# Mutating an antibody Fv against an ABM domain-containing protein

The target is an ABM domain-containing protein from Bacilli.

Target sequence: MIIVNAKFFIKDEKREEFLKDAAELIAASKQEAGCLAYDLYEAVLSENAFVMIENWASLEAIEKHNTNPLLLAFAQNISNYSLKKPELHIVEKGEK

Starting Fv, numbered sequentially along its heavy (H:) and light (L:) chains: VH: QVQLVQSGAEVKKPGSSVKVSCKASGYTSILYRISWVRQAPGQGLEYLGIISPKTGNTNYNEKFKGRVTITADKSTSTAYMELSSLRSEDTAVYYCARSQLRGTPYGGALDVWGQGTMVTVSS VL: DVVMTQSPLSLPVTLGQPASISCRSSQSLDLDWYFPSLYWFQQRPGQSPRRLIYEDDKRDSGVPDRFSGSGSGTDFTLKISRVEAEDVGVYYCMQSSLYSLTFGQGTKLEIK

The predicted pose of the binder on its target:
Amino acid sequence: MIIVNAKFFIKDEKREEFLKDAAELIAASKQEAGCLAYDLYEAVLSENAFVMIENWASLEAIEKHNTNPLLLAFAQNISNYSLKKPELHIVEKGEK
Amino acid sequence: QVQLVQSGAEVKKPGSSVKVSCKASGYTSILYRISWVRQAPGQGLEYLGIISPKTGNTNYNEKFKGRVTITADKSTSTAYMELSSLRSEDTAVYYCARSQLRGTPYGGALDVWGQGTMVTVSS
Amino acid sequence: DVVMTQSPLSLPVTLGQPASISCRSSQSLDLDWYFPSLYWFQQRPGQSPRRLIYEDDKRDSGVPDRFSGSGSGTDFTLKISRVEAEDVGVYYCMQSSLYSLTFGQGTKLEIK
């Protein structure tokens, strides 16, 4: 199992547009083969700081997800919503 | 420590092919990739392509697509780069380098380099 | 394709003085899902390249703190606060996404 955390730092005035586009991406991503979790969370003490928590069954599933048109469109728009560059962290469960 | 050890220097004739090996030792993760980069004498670095050894998935620099083939043997932790229809301008040192998807999506991009393999194409 | 343009291509520097190398991308590297990152490499004469800076401004283990990376968007800079004799070589910037890699032309640093 592979764990992906994508952190986003969103402009206050772009919050609703970001959440709308993220909801479309989440819905589509949950239907992908090998997607075990794909959910967005907000930091309780840092408004407009979000993390997408993704669990994938395999590297192959992630590589296919990276070609998803909704992901690509979301990525092209992310600079319009963001205060700064997102952070992505990928780990294999049990990696040392 | 992770090490990348490449095969020895080769001298080739125009029109032939060369296959360079790159053996990885040390910690191996499902999340690593092997890239191939070349450097002609007195020139800069030029990307050829990449492989995910666990999946076999590849991506190639469009300039070399059709002439370069990158493969991997999971049982020996070895990646291979084959360049066909060789020309004199393909004379270069060929490097393999590791990318590791750990901490960030590209957080290990080319963090470990092989020693290089000189390929000379001459008549 | 993303084109990476370095300046200067040749950089003679007096020992102990600062040096600065510029790298410009043809597209913004602030795009987020492909996660393009800016890297800096050093190649000493006769050696394989060595990574100095990853993810725009993070220094690799064992790289002296006189090396620093900065920048965002399309404009990036590698700085050496005090050039030492061992810093002679060619410096490359590189953008990297999941499957795309593009190098700058290189900057030859030499002691004058």

Every structure and every effect on binding here comes from computation, not experiment.

## Heavy-chain CDR1 and CDR3

The first mutant is H:L31P in CDR-H1. The starting Fv cannot be placed reliably on the target, so the contacts of H:Leu31 are unknown. Swapping in proline is predicted to leave a weaker binder, and leucine stays. Proline may distort the loop, but the mutant has no dependable pose to show this.

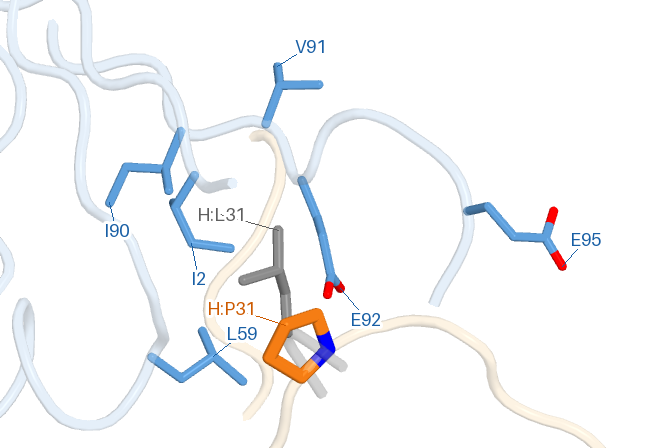
H:L31P near target Ile2, Leu59, Ile90 and Glu92, with the old side chain gray, the new one orange and target residues blue. In every panel, a dashed line is a polar contact in that particular model; the text counts only contacts that most of the models share.

H:G103W changes a CDR-H3 glycine whose contacts are likewise unknown. With this mutation, predicted affinity rises, and the mutant becomes the parent sequence. The Fv now has a credible pose, with H:Trp103 against target Ala6 and Leu88. The large ring probably covers hydrophobic strand surface that glycine cannot.

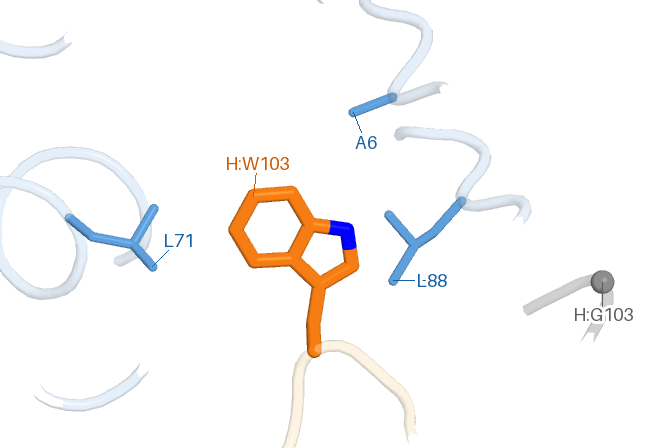
H:G103W with target Ala6, Leu71 and Leu88, the old binder laid onto the new pose.

## Light-chain CDR1, alongside CDR-H3

L:F35M replaces a ring that rests on target Ile78 and Pro86. Following this mutation, the Fv is expected to bind more weakly, so phenylalanine stays. The pose becomes uncertain, suggesting that a flexible chain is a poor substitute for a rigid, flat ring.

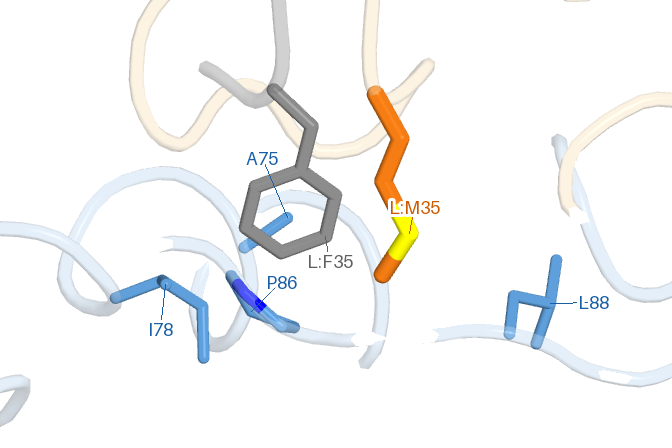
L:F35M with target Ala75, Ile78, Pro86 and Leu88.

L:P36D alters the next residue, which only grazes target Lys85. Swapping in aspartate gives an about equally good binder in the model, and the parent sequence is unchanged. The backbone of L:Asp36 hydrogen-bonds to target Lys85, L:Asp30 gains a backbone hydrogen bond to target Ser79, and L:Trp33 meets target Ser79 and Ser82. L:Phe35 loses target Pro86, which may offset these gains.

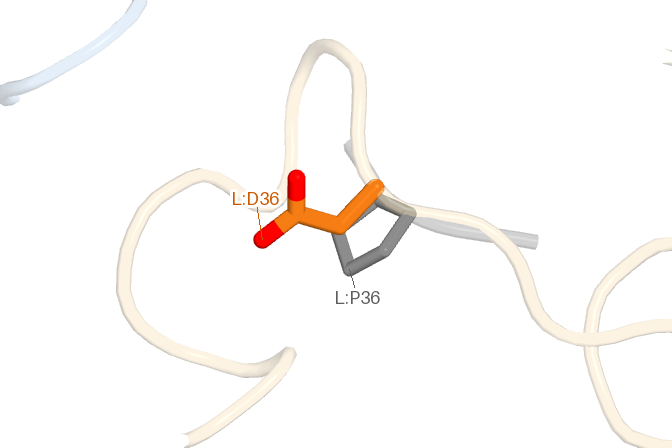
L:P36D, with no target residue close enough to draw.

L:F35L returns to the phenylalanine lying against target Ile78 and Pro86. With leucine, computed affinity falls, and the mutation is dropped. Again no reliable pose emerges. Both methionine and leucine are hydrophobic, so aromatic shape or size probably matters here.

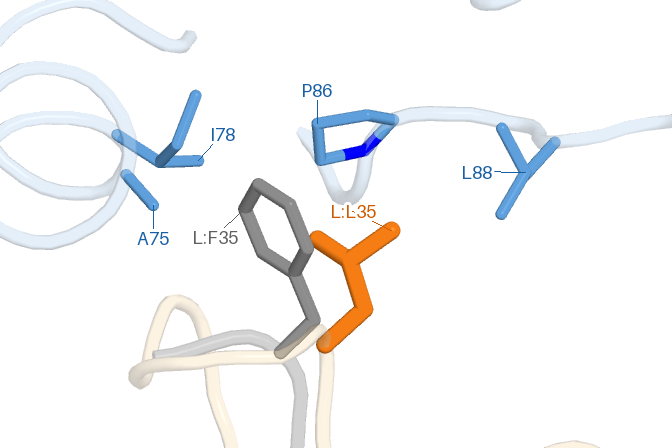
L:F35L with target Ala75, Ile78, Pro86 and Leu88.

H:P105N + L:P36S replaces two prolines: the first, in CDR-H3, has no steady target contact, and the second brushes target Lys85. Following these mutations, the Fv is predicted to bind more strongly, and both enter the parent sequence.

The pose shifts, with H:Asn105 just reaching target Leu88 and the L:Ser36 backbone hydrogen-bonding to target Lys85. L:Asp30 and L:Trp33 gain the same contacts as with L:P36D, while L:Phe35 loses target Pro86 and L:Tyr99 loses a hydrogen bond to target Gln76. Removing prolines may let the loops settle, but neither mutation can be credited alone, and similar CDR-L1 contacts brought no clear benefit with L:P36D.

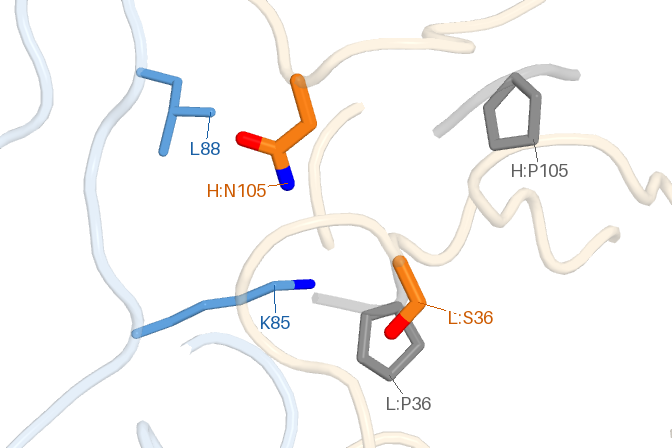
H:P105N + L:P36S with target Lys85 and Leu88, the old binder laid onto the new pose.

H:Y106R + L:Y34E exchanges two tyrosines for charged residues. H:Tyr106 only skims target Asn66, whereas L:Tyr34 nestles among target Phe8, Leu71, Ala75, Ile78 and Leu88. With this pair, predicted affinity falls sharply, and both tyrosines stay. The pose is no longer dependable. Putting glutamate into a hydrophobic patch is the likeliest cause, though the arginine may contribute.

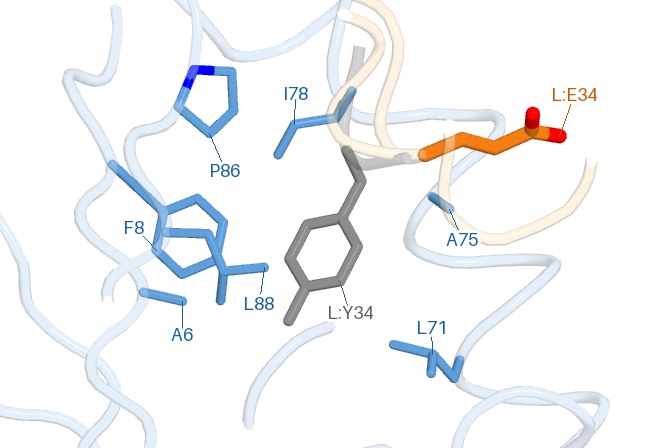
L:Y34E among target Phe8, Leu71, Ala75, Ile78 and Leu88.

## Around the target's C-terminal segment and Glu63

H:S29W changes a CDR-H1 serine in light contact with target Glu92 and Glu95. Swapping in tryptophan is expected to leave a weaker binder, so serine stays. The ring finds no steady partner, H:Ile30 loses target Glu92, and H:Leu31 loses target Ile90 and Val91. Although H:Trp103 gains a backbone hydrogen bond to target Asn66, the added bulk seems to pull CDR-H1 off the strand.

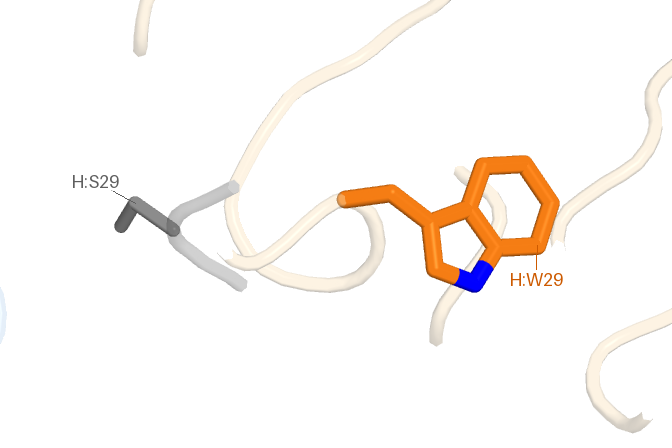
H:S29W, the old binder laid onto the new pose, with no target residue close enough to draw.

H:S52T adds a methyl group to a CDR-H2 serine that hydrogen-bonds to target Glu63. With threonine, modelled affinity stays about where it was, and the parent sequence keeps serine. H:Thr52 preserves the bond and also leans against that glutamate, apparently too small an addition to matter.

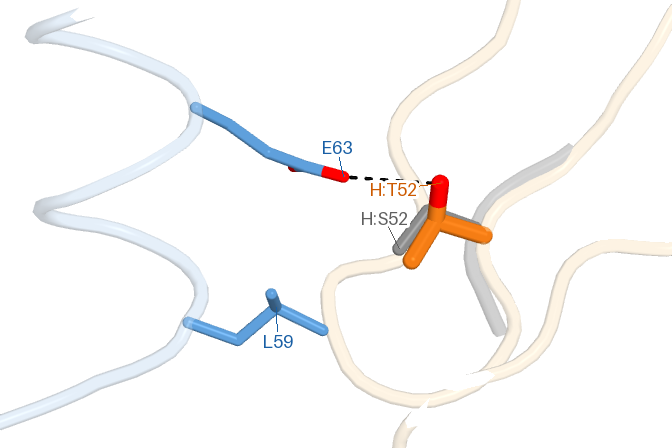
H:S52T with target Leu59 and Glu63.

H:L101K + H:T104V alters CDR-H3, where H:Leu101 sits against target Ile90 and H:Thr104 grazes target Leu88 and Ile90. Following these mutations, the Fv is predicted to bind far more weakly, and neither is kept. The mutant cannot be placed reliably. A lysine charge beside hydrophobic strand residues is a plausible cause, but its effect cannot be separated from the valine's.

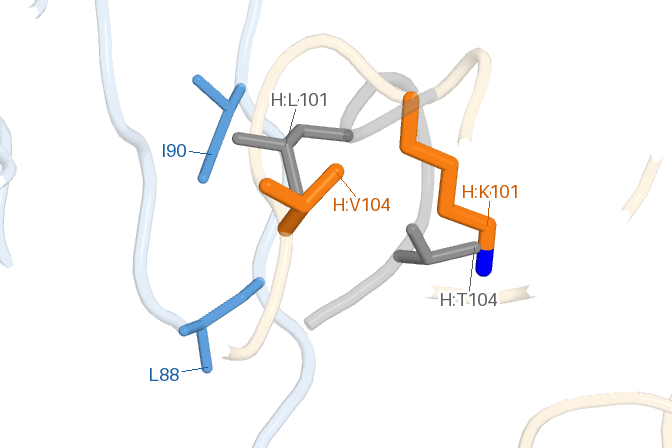
H:L101K + H:T104V with target Leu88 and Ile90, the mutant laid onto the earlier design's pose.

L:Y99F removes the hydroxyl from a CDR-L3 tyrosine that lightly touches target Glu63 and Thr67. Swapping in phenylalanine is predicted to leave an about equally good binder, and it is not carried forward. L:Phe99 only brushes target Leu72, so the hydroxyl appears dispensable at this peripheral position.

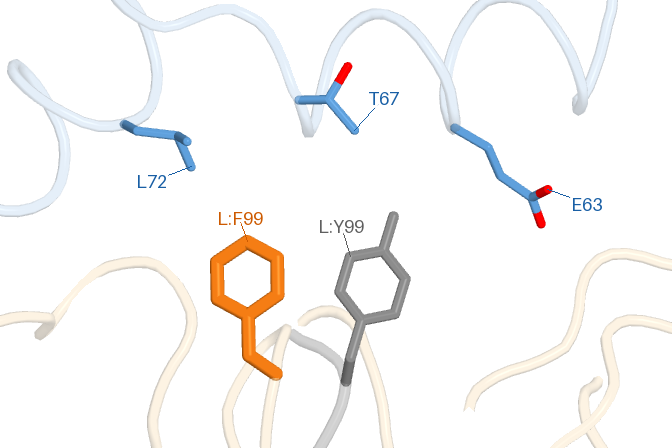
L:Y99F with target Glu63, Thr67 and Leu72.

H:L101V shortens the leucine resting on target Ile90. With valine, computed affinity holds roughly level, and leucine stays. H:Val101 still reaches that isoleucine, suggesting that a smaller hydrophobic side chain suffices.

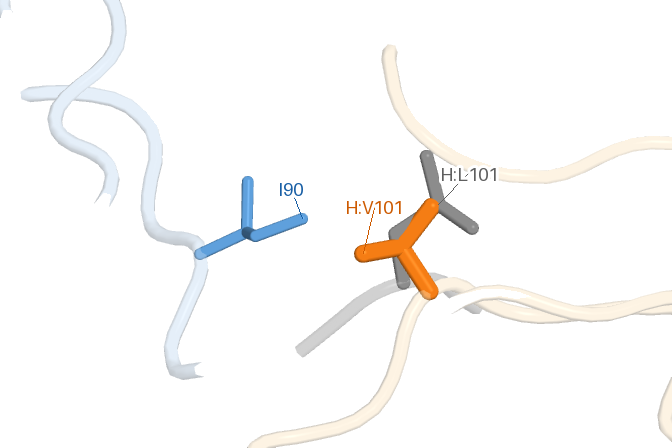
H:L101V with target Ile90.

## The heavy chain along the target's Leu59 helix

H:K54E reverses the charge of a CDR-H2 residue lying against target Leu59. Following this mutation, the Fv is expected to bind more strongly, and the mutant becomes the parent sequence. H:Glu54 keeps the same contact, while H:Leu101 loses target Ile90, so contacts do not explain the gain. Nor does simple charge matching, since this helix carries target Glu60 and Glu63.

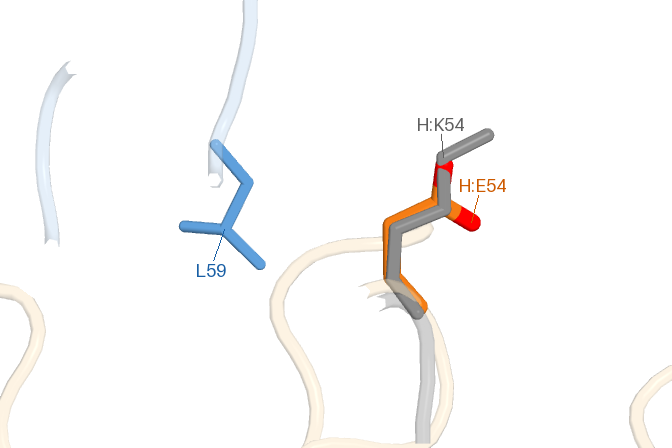
H:K54E with target Leu59.

H:R33N replaces a CDR-H1 arginine that forms a salt bridge with target Glu63. Swapping in asparagine leaves an about equally good binder in the model, and arginine stays. H:Asn33 has no steady contact and L:Tyr34 loses target Leu88. Perhaps in compensation, H:Ile30 gains a backbone hydrogen bond to target Glu92 and H:Leu101 regains target Ile90.

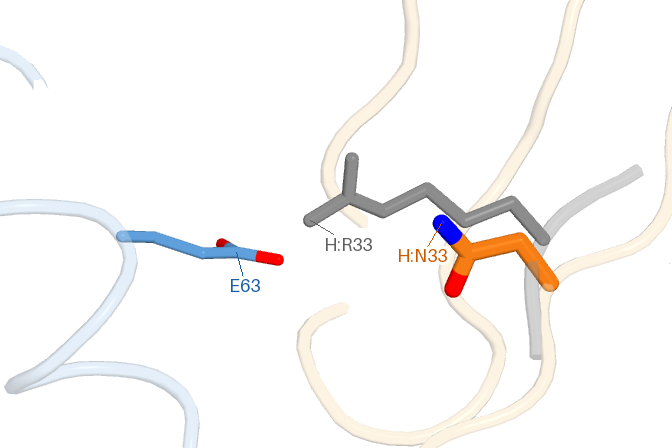
H:R33N with target Glu63.

H:N57D changes a CDR-H2 asparagine that hydrogen-bonds to target Glu63. With aspartate, predicted affinity falls, and the mutation is dropped. Two negative charges now sit close together, and both H:Ser52's hydrogen bond and H:Thr55's packing with that glutamate disappear. Repulsion probably outweighs a new backbone-to-backbone hydrogen bond between H:Arg102 and target Ile90.

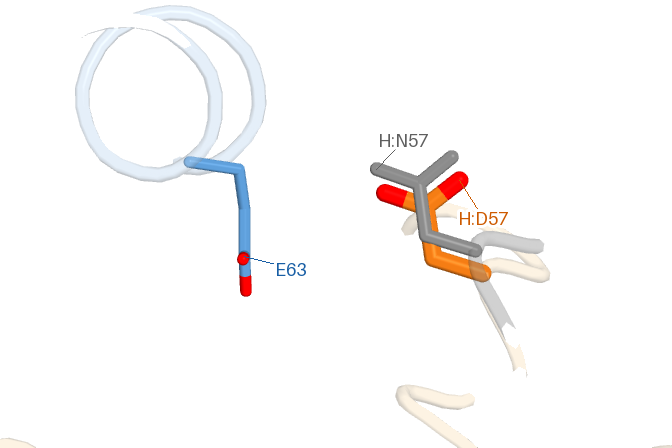
H:N57D with target Glu63.

H:S52T comes up again, with the serine still hydrogen-bonded to target Glu63. Following this mutation, the Fv is predicted to bind more strongly, and threonine is kept. H:Thr52 retains the bond and presses against target Leu59 and Glu63, while H:Leu31 also reaches target Leu59. The parent sequence differs from the earlier attempt only by H:K54E, which may let the methyl group pack more usefully.

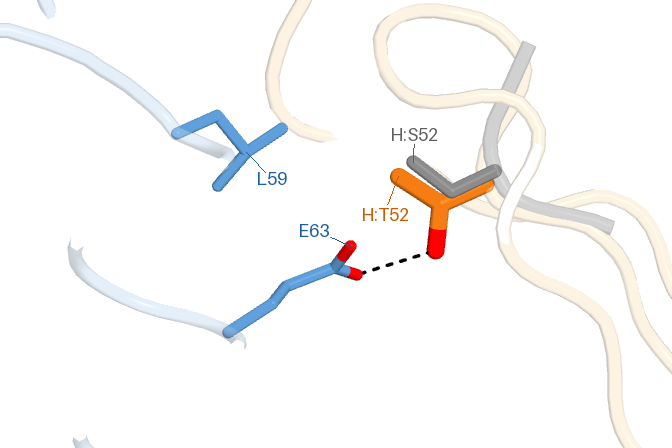
H:S52T beside target Leu59 and Glu63.

## The whole interface

The best design carries H:S52T + H:K54E + H:G103W + H:P105N + L:P36S. It is predicted to bind far better than the starting Fv, with a confidently modelled interface.

Final sequence: VH: QVQLVQSGAEVKKPGSSVKVSCKASGYTSILYRISWVRQAPGQGLEYLGIITPETGNTNYNEKFKGRVTITADKSTSTAYMELSSLRSEDTAVYYCARSQLRWTNYGGALDVWGQGTMVTVSS VL: DVVMTQSPLSLPVTLGQPASISCRSSQSLDLDWYFSSLYWFQQRPGQSPRRLIYEDDKRDSGVPDRFSGSGSGTDFTLKISRVEAEDVGVYYCMQSSLYSLTFGQGTKLEIK

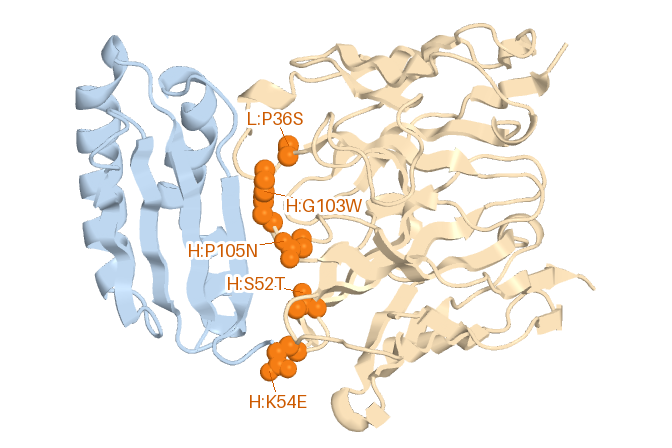
The final complex, with the target pale blue, the binder pale orange and side chains that differ from the start as orange spheres.

The predictions favor aromatic side chains at three positions. L:Tyr34 covers the hydrophobic patch around target Phe8, Leu71 and Ile78. L:Phe35 ends up against target Asn66, Leu71 and Ala75, and H:Trp103 against target His89. Nearby, L:Trp33 spans target Ile78 to Lys85, and that lysine is held by the L:Ser36 backbone and a salt bridge from L:Asp56. Small polar residues at H:105 and L:36 are jointly preferred to prolines.

At target Glu63, the predictions favor neutral hydrogen-bonding side chains, namely H:Thr52, H:Thr55 and H:Asn57, while the arginine salt bridge appears optional. Glutamate is preferred to lysine at H:54, for unclear reasons. Along the target's C-terminal segment, hydrophobic H:Leu31 covers Ile90 and Val91, and small H:Ser29 hydrogen-bonds to target Glu95.

The predictions argue against proline at H:31, bulk at H:29, nonaromatic replacements at L:35 and a negative charge at H:57. Charges at L:34 and H:101 also look risky, although each appears only in a double mutant.